# An antibody Fv against the AlkX C-terminal domain

The binder covered a largely helical, heavily charged surface of the AlkX C-terminal domain-containing protein, an HTH-type transcriptional regulator from Mycobacterium riyadhense. Every structure and effect described here was computed, and none was measured.

Target: MRNFLTDLDRLIEPLEDPEEMIVEGFVFTQHAARSHRLLQRMIESEPELALPWFTVQGAPIITEATEFLAARVARDADESRSTPELLATAEIVVRLIVSFSLTSKVIIDLDDDESTRTFARRYFVPMLVVPESADTPMKARHPLPT

Starting Fv: VH: DVQLQESGPSLVKPSQTLSLTCSVTGDVKSIYLLSWIRKFPGNRLEYMGYVNKDDNTNYNPSLKSRISITRDTSKNQYYLDLNSVTTEDTATYYCANGRYRYWGQGTLVTVSA VL: DIVLTQSPATLSVTPGNSVSLSCRASQSVVGSLHWYQQKSHESPRLLIKAGSFRASGIPSRFSGSGSGTDFTLSINSVETEDFGMYFCQQLLSSPTTFGGGTKLEIK

Predicted structure:
Amino acid sequence: MRNFLTDLDRLIEPLEDPEEMIVEGFVFTQHAARSHRLLQRMIESEPELALPWFTVQGAPIITEATEFLAARVARDADESRSTPELLATAEIVVRLIVSFSLTSKVIIDLDDDESTRTFARRYFVPMLVVPESADTPMKARHPLPT
Amino acid sequence: DVQLQESGPSLVKPSQTLSLTCSVTGDVKSIYLLSWIRKFPGNRLEYMGYVNKDDNTNYNPSLKSRISITRDTSKNQYYLDLNSVTTEDTATYYCANGRYRYWGQGTLVTVSA
Amino acid sequence: DIVLTQSPATLSVTPGNSVSLSCRASQSVVGSLHWYQQKSHESPRLLIKAGSFRASGIPSRFSGSGSGTDFTLSINSVETEDFGMYFCQQLLSSPTTFGGGTKLEIK
């Protein structure tokens, strides 16, 4: 887990746009899950050894990944979303990512990068990035300094 | 790589407006938002506010309504205006990107009669 | 506002020894805490992101740990170039806030 998060952090470090960070982070995560031959073999052949870590004993993995995601999304400081709400949303996204890694394709197709980007942009980005508030005062019709 | 540099007056009189510019060079498209931070004598750091690429702003409540942060995309410049300054506003002023990886060199502004 | 308390205020160390710097938050910041080095007349330099992730270009002798309210910056085998000020910053709650700093000086 830590080595994976370190590699992910290196990948997203230059991505300042939260949308790009989330989209490319998910693509990287799906690549890592698909290319991990040992993990895939354990899930297929010896699920009793692998599955407890992601289910009944999964709290440490989910907690660490949730904190990783929340800390990076929270950097959009003008948030109407409370800290508990942010953490809950990040946990939901993490649990979905784990589910996609454990269960074969059903309807949603994440087999290629472009499909994965489309999915993240449509479903994960709106969950994690608080949209610009309609109630935020637009005091000036001149976005540049006077 | 991105480079940030603050510019503006080094001396401002009380009650005037302190106006600073942060100029961005290099990979200017990588900036999602630009923050202003100041460091007081005695090494206390204070976040002042930011403006992002959609012109949304966030300001530290401690500066209330006397702060304004704006930008000019055609010049890759960001501006800080702090109204009604007092000697307590004497500090080194920095601009930084939203992830606080890139900082300007800082500019000392003294507020003195 | 979340208050970050750094201790000790000053830490004297002989080069080659290891040190730990503390940052304690007034409420949980989860893992959203950065560490900076600032030498005299320089801008802050980001060392550790999000509690434990070294920024690019930072030597491996710097490490961060902790979550929630208690965070530690460790410097293994301090070098003469490491002397200066160290600050923590929380980024979970607006406004983002900084600790008062720890001065690392030669013994």

Numbering runs sequentially along each chain. H: and L: mark the binder's heavy and light chains, and unprefixed residues belong to the target. Each step was made on, and compared with, the best design so far.

## Step 1: L:p.Ser32Arg and L:p.Ser94Tyr

L:Ser32 in CDR-L1 lay against Ala71, and L:Ser94 in CDR-L3 grazed Ala77. Predicted affinity fell sharply, and no reliable pose emerged. Either larger side chain may have crowded its neighbouring alanine.

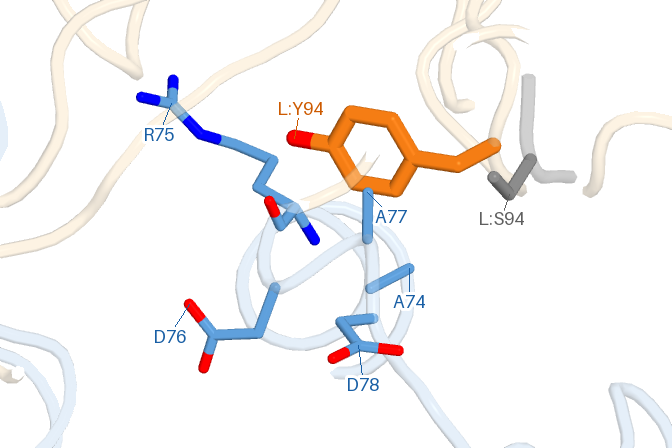
L:p.Ser94Tyr overlaid on the earlier pose near Ala74 to Asp78, with the old side chain gray, the new one orange and target residues blue. These views use one predicted model apiece and draw its polar contacts as dashes; the text follows the consensus of the predictions, so the two can differ.

## Step 2: H:p.Asp55Gly

H:Asp55 in CDR-H2 had no lasting contact with the target. Predicted affinity was essentially unchanged, and the edit was not kept. Glycine made no steady contact either, suggesting that the carboxylate contributed little.

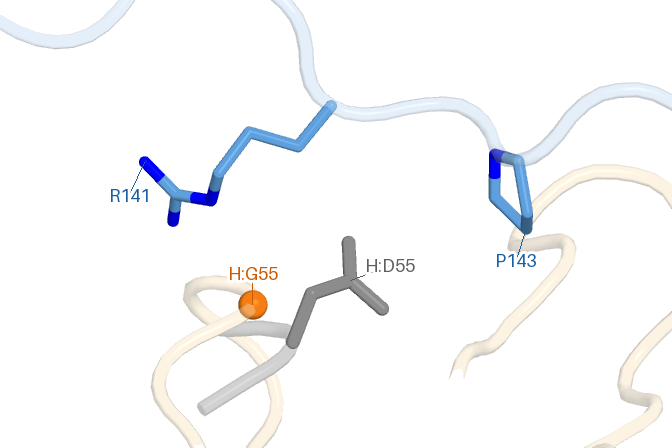
H:p.Asp55Gly with Arg141 and Pro143.

## Step 3: L:p.Gly31Phe and L:p.Ser56Gln

L:Gly31 in CDR-L1 brushed Ala71, while L:Ser56 in CDR-L2 held Glu13 through backbone and side-chain hydrogen bonds. The variant was much less likely to bind, by the model, and its placement was uncertain. The ring may have lacked room, or glutamine may have overreached Glu13.

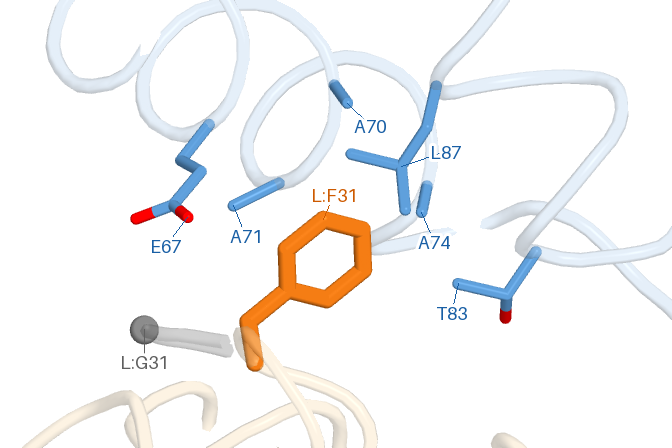
L:p.Gly31Phe with Glu67, Ala70, Ala71 and Leu87.

## Step 4: H:p.Arg101Asn

H:Arg101 in CDR-H3 formed a salt bridge with Glu13. Its replacement was predicted to destabilize the complex severely, leaving no dependable pose. Asparagine is shorter and neutral, so losing that charge pair was the likely cause.

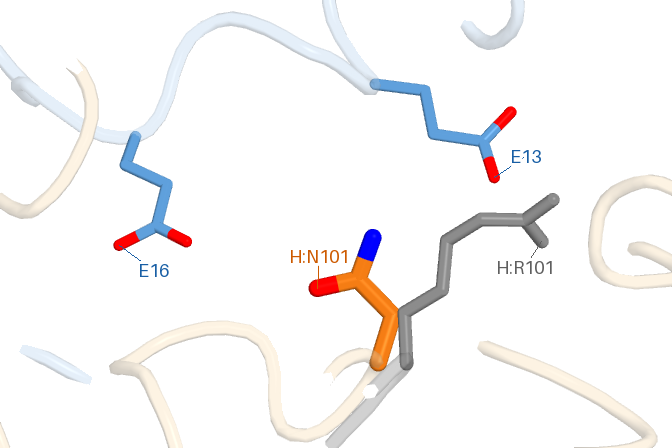
H:p.Arg101Asn with Glu13 and Glu16.

## Step 5: H:p.Lys53Ile and L:p.Phe53Asn

H:Lys53 in CDR-H2 only skimmed Asp17, whereas L:Phe53 in CDR-L2 nestled among Arg2, Leu5, Thr6, Asp9 and Phe68. This design was predicted to bind far more weakly and could not be placed reliably. A small amide would replace the ring's broad packing poorly, though neither edit was tested alone.

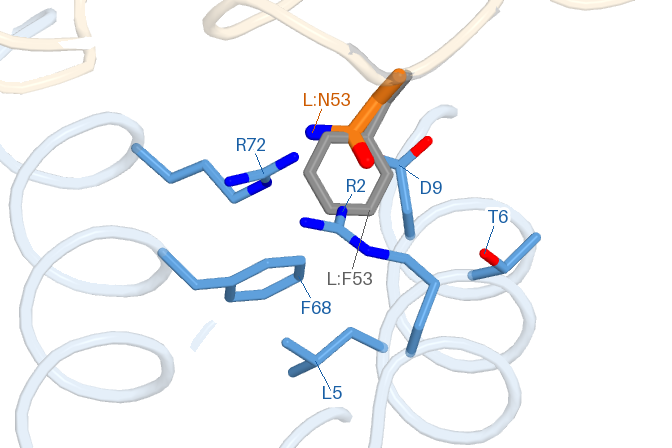
L:p.Phe53Asn overlaid on the earlier pose beside Arg2, Leu5, Thr6, Asp9 and Phe68.

## Step 6: H:p.Asp55Leu and L:p.Val30Lys

H:Asp55 sat clear of the target, and L:Val30 in CDR-L1 rested on Glu67 and Leu87. Predicted affinity dropped steeply, with no trustworthy pose. Lysine might have paired with Glu67 but perhaps suited nonpolar Leu87 badly; the heavy-chain leucine could also have contributed.

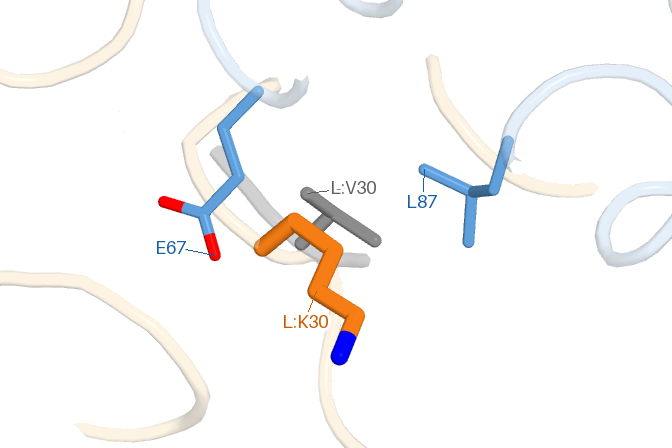
L:p.Val30Lys with Glu67 and Leu87.

## Step 7: H:p.Tyr32Trp and H:p.Arg99Leu

H:Tyr32 in CDR-H1 covered Glu16, Asp17 and Pro18, with a backbone hydrogen bond to Glu16. H:Arg99 in CDR-H3 bonded to Leu15's backbone and touched Glu16, close to the like-charged Arg75. By the model, binding became far less likely, and the pose was unresolved. Leucine's side chain cannot donate hydrogen bonds, and tryptophan may have been too bulky.

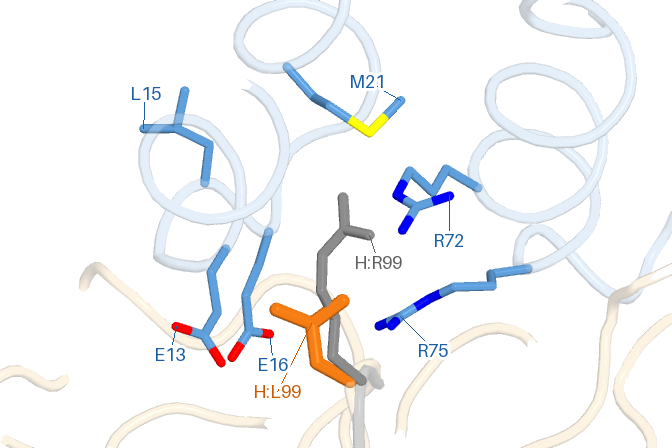
H:p.Arg99Leu overlaid on the earlier pose near Leu15, Glu16, Arg72 and Arg75.

## Step 8: L:p.Phe53Val and L:p.Leu92Arg

L:Phe53 occupied the patch around Leu5 and Phe68, and L:Leu92 in CDR-L3 leaned on Thr83. Together the edits were predicted to destabilize the complex greatly, and no convincing arrangement appeared. Valine may have underfilled the patch, while arginine put charge into a packing contact.

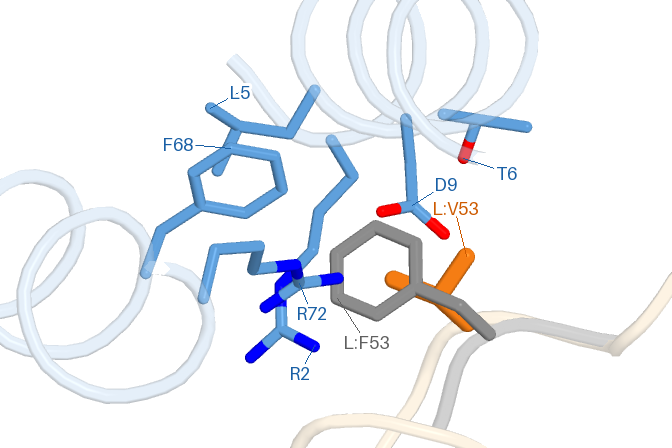
L:p.Phe53Val with Arg2, Leu5, Thr6, Asp9 and Phe68.

## Step 9: L:p.Gly31Tyr

L:Gly31 made only glancing contact with Ala71. Predicted affinity plunged, and the model found no reliable pose. The loop probably needed glycine's small size or backbone freedom, which could also explain the phenylalanine variant in step 3.

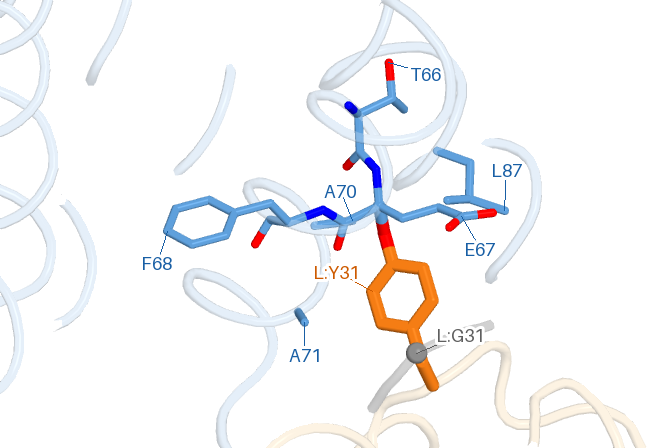
L:p.Gly31Tyr with Glu67, Ala70, Ala71 and Leu87.

## Step 10: L:p.Ala55Trp

L:Ala55 in CDR-L2 lay at the edge of Glu13. The variant was predicted to bind more weakly. Tryptophan packed against Glu13 and the pose shifted: H:Arg99 gained bonds to the Ile12 and Glu13 backbones, and L:Leu92 reached Ala74. However, L:Ser56 lost its bonds to Glu13 and L:Phe53 left Thr6, apparently the costlier side of the trade.

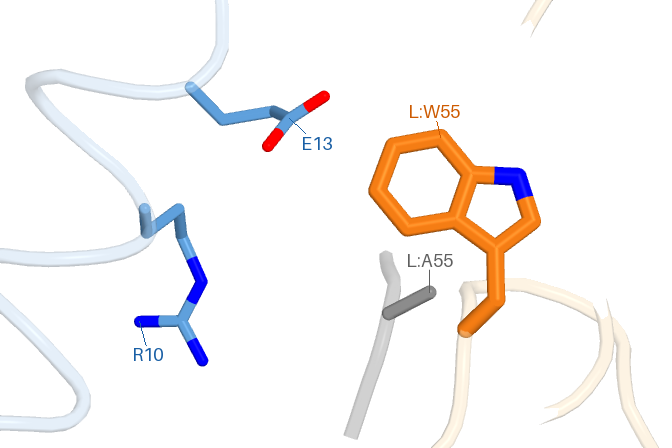
L:p.Ala55Trp with Arg10 and Glu13.

## Step 11: H:p.Tyr32Phe

H:Tyr32 lay across Glu16 to Pro18 and hydrogen-bonded with Glu16. Predicted affinity held roughly level, and the edit was set aside. In a shifted pose, phenylalanine still covered Glu16 and Asp17 but lost Pro18 and the hydrogen bond. H:Tyr50 left Ala77, while H:Arg99 gained a bond to Arg72's backbone. The hydroxyl seemed dispensable, perhaps through this compensation.

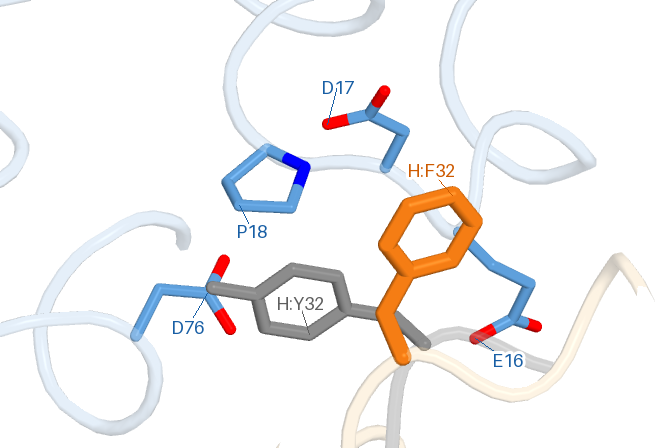
H:p.Tyr32Phe with Glu16, Asp17, Pro18 and Asp76.

## Step 12: L:p.Leu92Lys

L:Leu92 packed against Thr83. With lysine there, the Fv was far less likely to bind, by the model, and had no settled pose. Along with step 8, this suggested that a long, positive side chain substitutes poorly for branched nonpolar packing here.

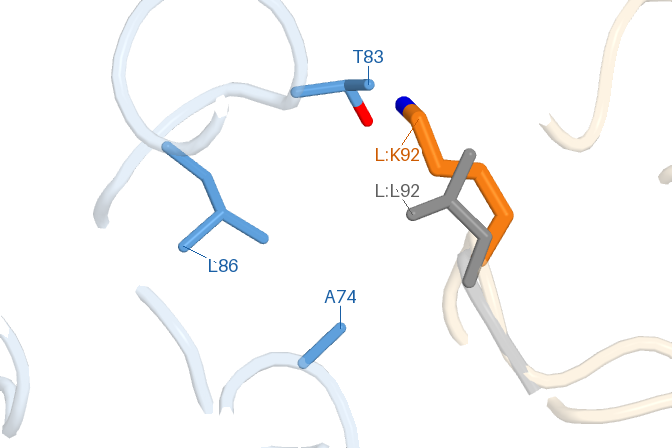
L:p.Leu92Lys overlaid on the earlier pose near Ala74, Thr83 and Leu86.

## Step 13: H:p.Arg99Tyr and L:p.Leu91Glu

H:Arg99 engaged Leu15's backbone and Glu16, and L:Leu91 in CDR-L3 grazed Ala74 and Arg75. Much weaker binding was predicted, without a credible pose. Tyrosine may have failed to reproduce arginine's bonding, or glutamate may have been repelled by nearby Asp76.

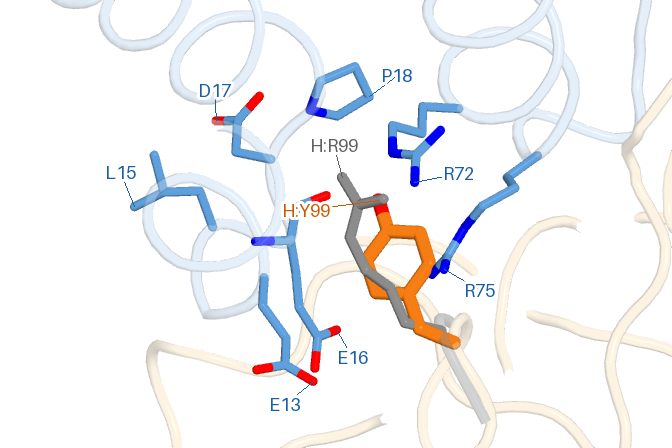
H:p.Arg99Tyr overlaid on the earlier pose near Leu15, Glu16, Arg72 and Arg75.

## Step 14: L:p.Ser52Gly

L:Ser52 in CDR-L2 hydrogen-bonded to Arg2. Predicted affinity rose, and this became the best design so far. The pose shifted, with L:Gly52 and L:Gly51 making backbone bonds to Arg2 and L:Ala50 to Arg72, although L:Lys49 stopped packing on Glu13. Removing the side chain probably let the loop present its backbone to these arginines.

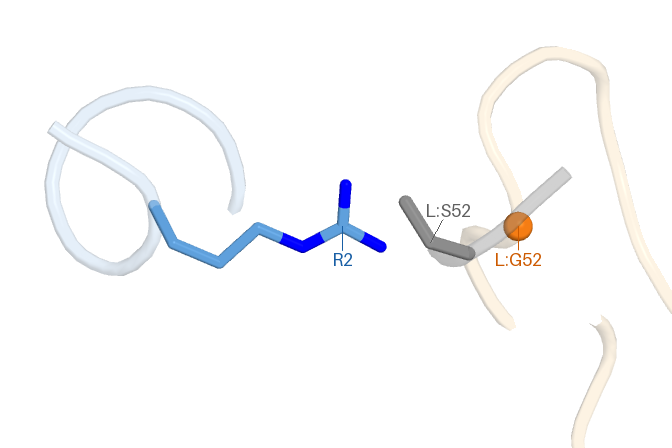
L:p.Ser52Gly with Arg2.

## Step 15: H:p.Tyr50Trp and H:p.Arg99Tyr

In the design carrying L:Gly52, H:Tyr50 in CDR-H2 just reached Arg75, while H:Arg99 bonded to the Leu15 and Arg72 backbones and touched Glu16. The pair was predicted to destabilize the complex markedly, and the pose became uncertain. Every variant lacking H:Arg99 had fared badly, hinting that its bonding mattered, but each carried another edit.

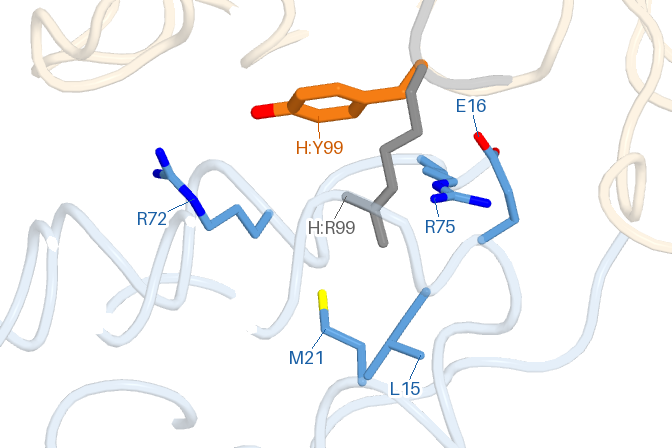
H:p.Arg99Tyr overlaid on the earlier pose near Leu15, Glu16, Met21 and Arg72.

## Step 16: L:p.Leu91Ser and L:p.Thr96Ser

Within CDR-L3, L:Leu91 brushed Ala74, and L:Thr96 had no persistent target contact. The variant was predicted to bind more tightly, so both edits joined L:Gly52 in the best design so far. L:Ser96 packed against Asp76 and hydrogen-bonded to it, while L:Ser91 lightly touched Ala74 through Ala77. Smaller side chains may have admitted the target's loop, though their separate contributions remained unknown.

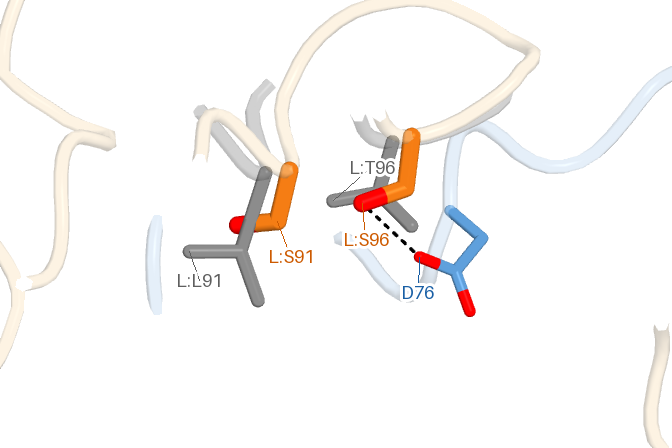
L:p.Leu91Ser and L:p.Thr96Ser with Asp76.

## Step 17: H:p.Arg101His and L:p.Gly52Asn

H:Arg101 packed on Glu13 and formed a salt bridge with it, while L:Gly52 now only skimmed Arg2. Predicted affinity fell heavily. H:His101 kept the packing but offered a hydrogen bond in place of the salt bridge, and L:Asn52 bonded to Arg2. H:Arg99 gained packing on Arg75, and L:Lys49 on Glu13. Yet the bonds from L:Ala50 to Arg72, L:Gly51 to Arg2 and L:Ser96 to Asp76 disappeared. These losses and the weakened charge pairing plausibly outweighed the gains.

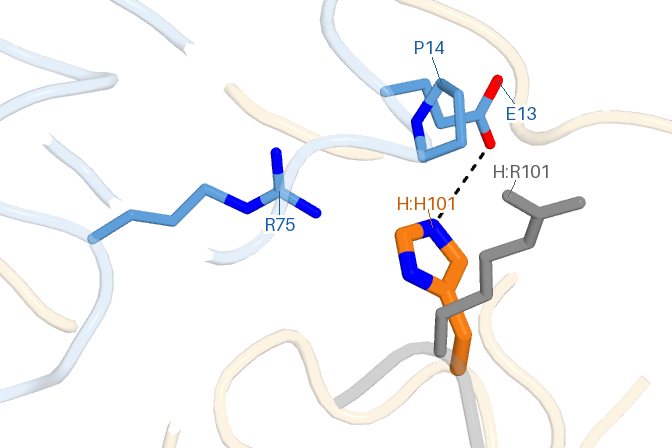
H:p.Arg101His with Glu13, Pro14 and Arg75.

## The resulting design

The best design overall came from step 16 and carried L:p.Ser52Gly, L:p.Leu91Ser and L:p.Thr96Ser. It was predicted to bind more tightly than the starting Fv, with a confidently modelled interface.

Final Fv: VH: DVQLQESGPSLVKPSQTLSLTCSVTGDVKSIYLLSWIRKFPGNRLEYMGYVNKDDNTNYNPSLKSRISITRDTSKNQYYLDLNSVTTEDTATYYCANGRYRYWGQGTLVTVSA VL: DIVLTQSPATLSVTPGNSVSLSCRASQSVVGSLHWYQQKSHESPRLLIKAGGFRASGIPSRFSGSGSGTDFTLSINSVETEDFGMYFCQQSLSSPSTFGGGTKLEIK

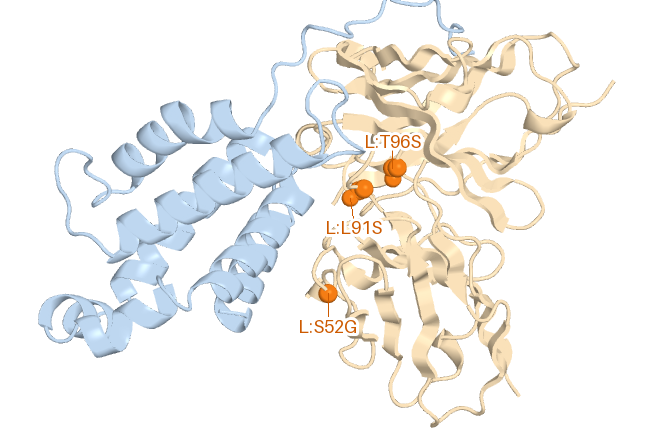
The final complex, with the target pale blue, the binder pale orange and side chains that differ from the start as orange spheres.

## What this target wants from a binder

The predictions favored positive charge facing the target's acidic residues: H:Arg101 at Glu13, and framework L:Lys49 at Asp9 and Glu13. L:Ser56 and H:Asn97 added hydrogen bonds to Glu13 and Glu16 respectively, and H:Arg99 bonded to Arg72's backbone. L:Lys49 and H:Asn97 were never varied.

Packing came from aromatic L:Phe53 against Leu5 and Phe68, H:Tyr32 over Glu16 to Pro18, and the branched L:Val30 and L:Leu92 against Leu87 and Thr83. Phenylalanine served about as well at H:32.

Elsewhere the predictions favored small residues: glycine at L:31, glycine at L:52 so that the CDR-L2 backbone could meet Arg2 and Arg72, and serines together at L:91 and L:96 beside Asp76. They disfavored tyrosine at L:31, tryptophan at L:55, lysine at L:92 and asparagine at H:101. Replacing L:Phe53 or H:Arg99 also looked risky, although that evidence came only from paired edits.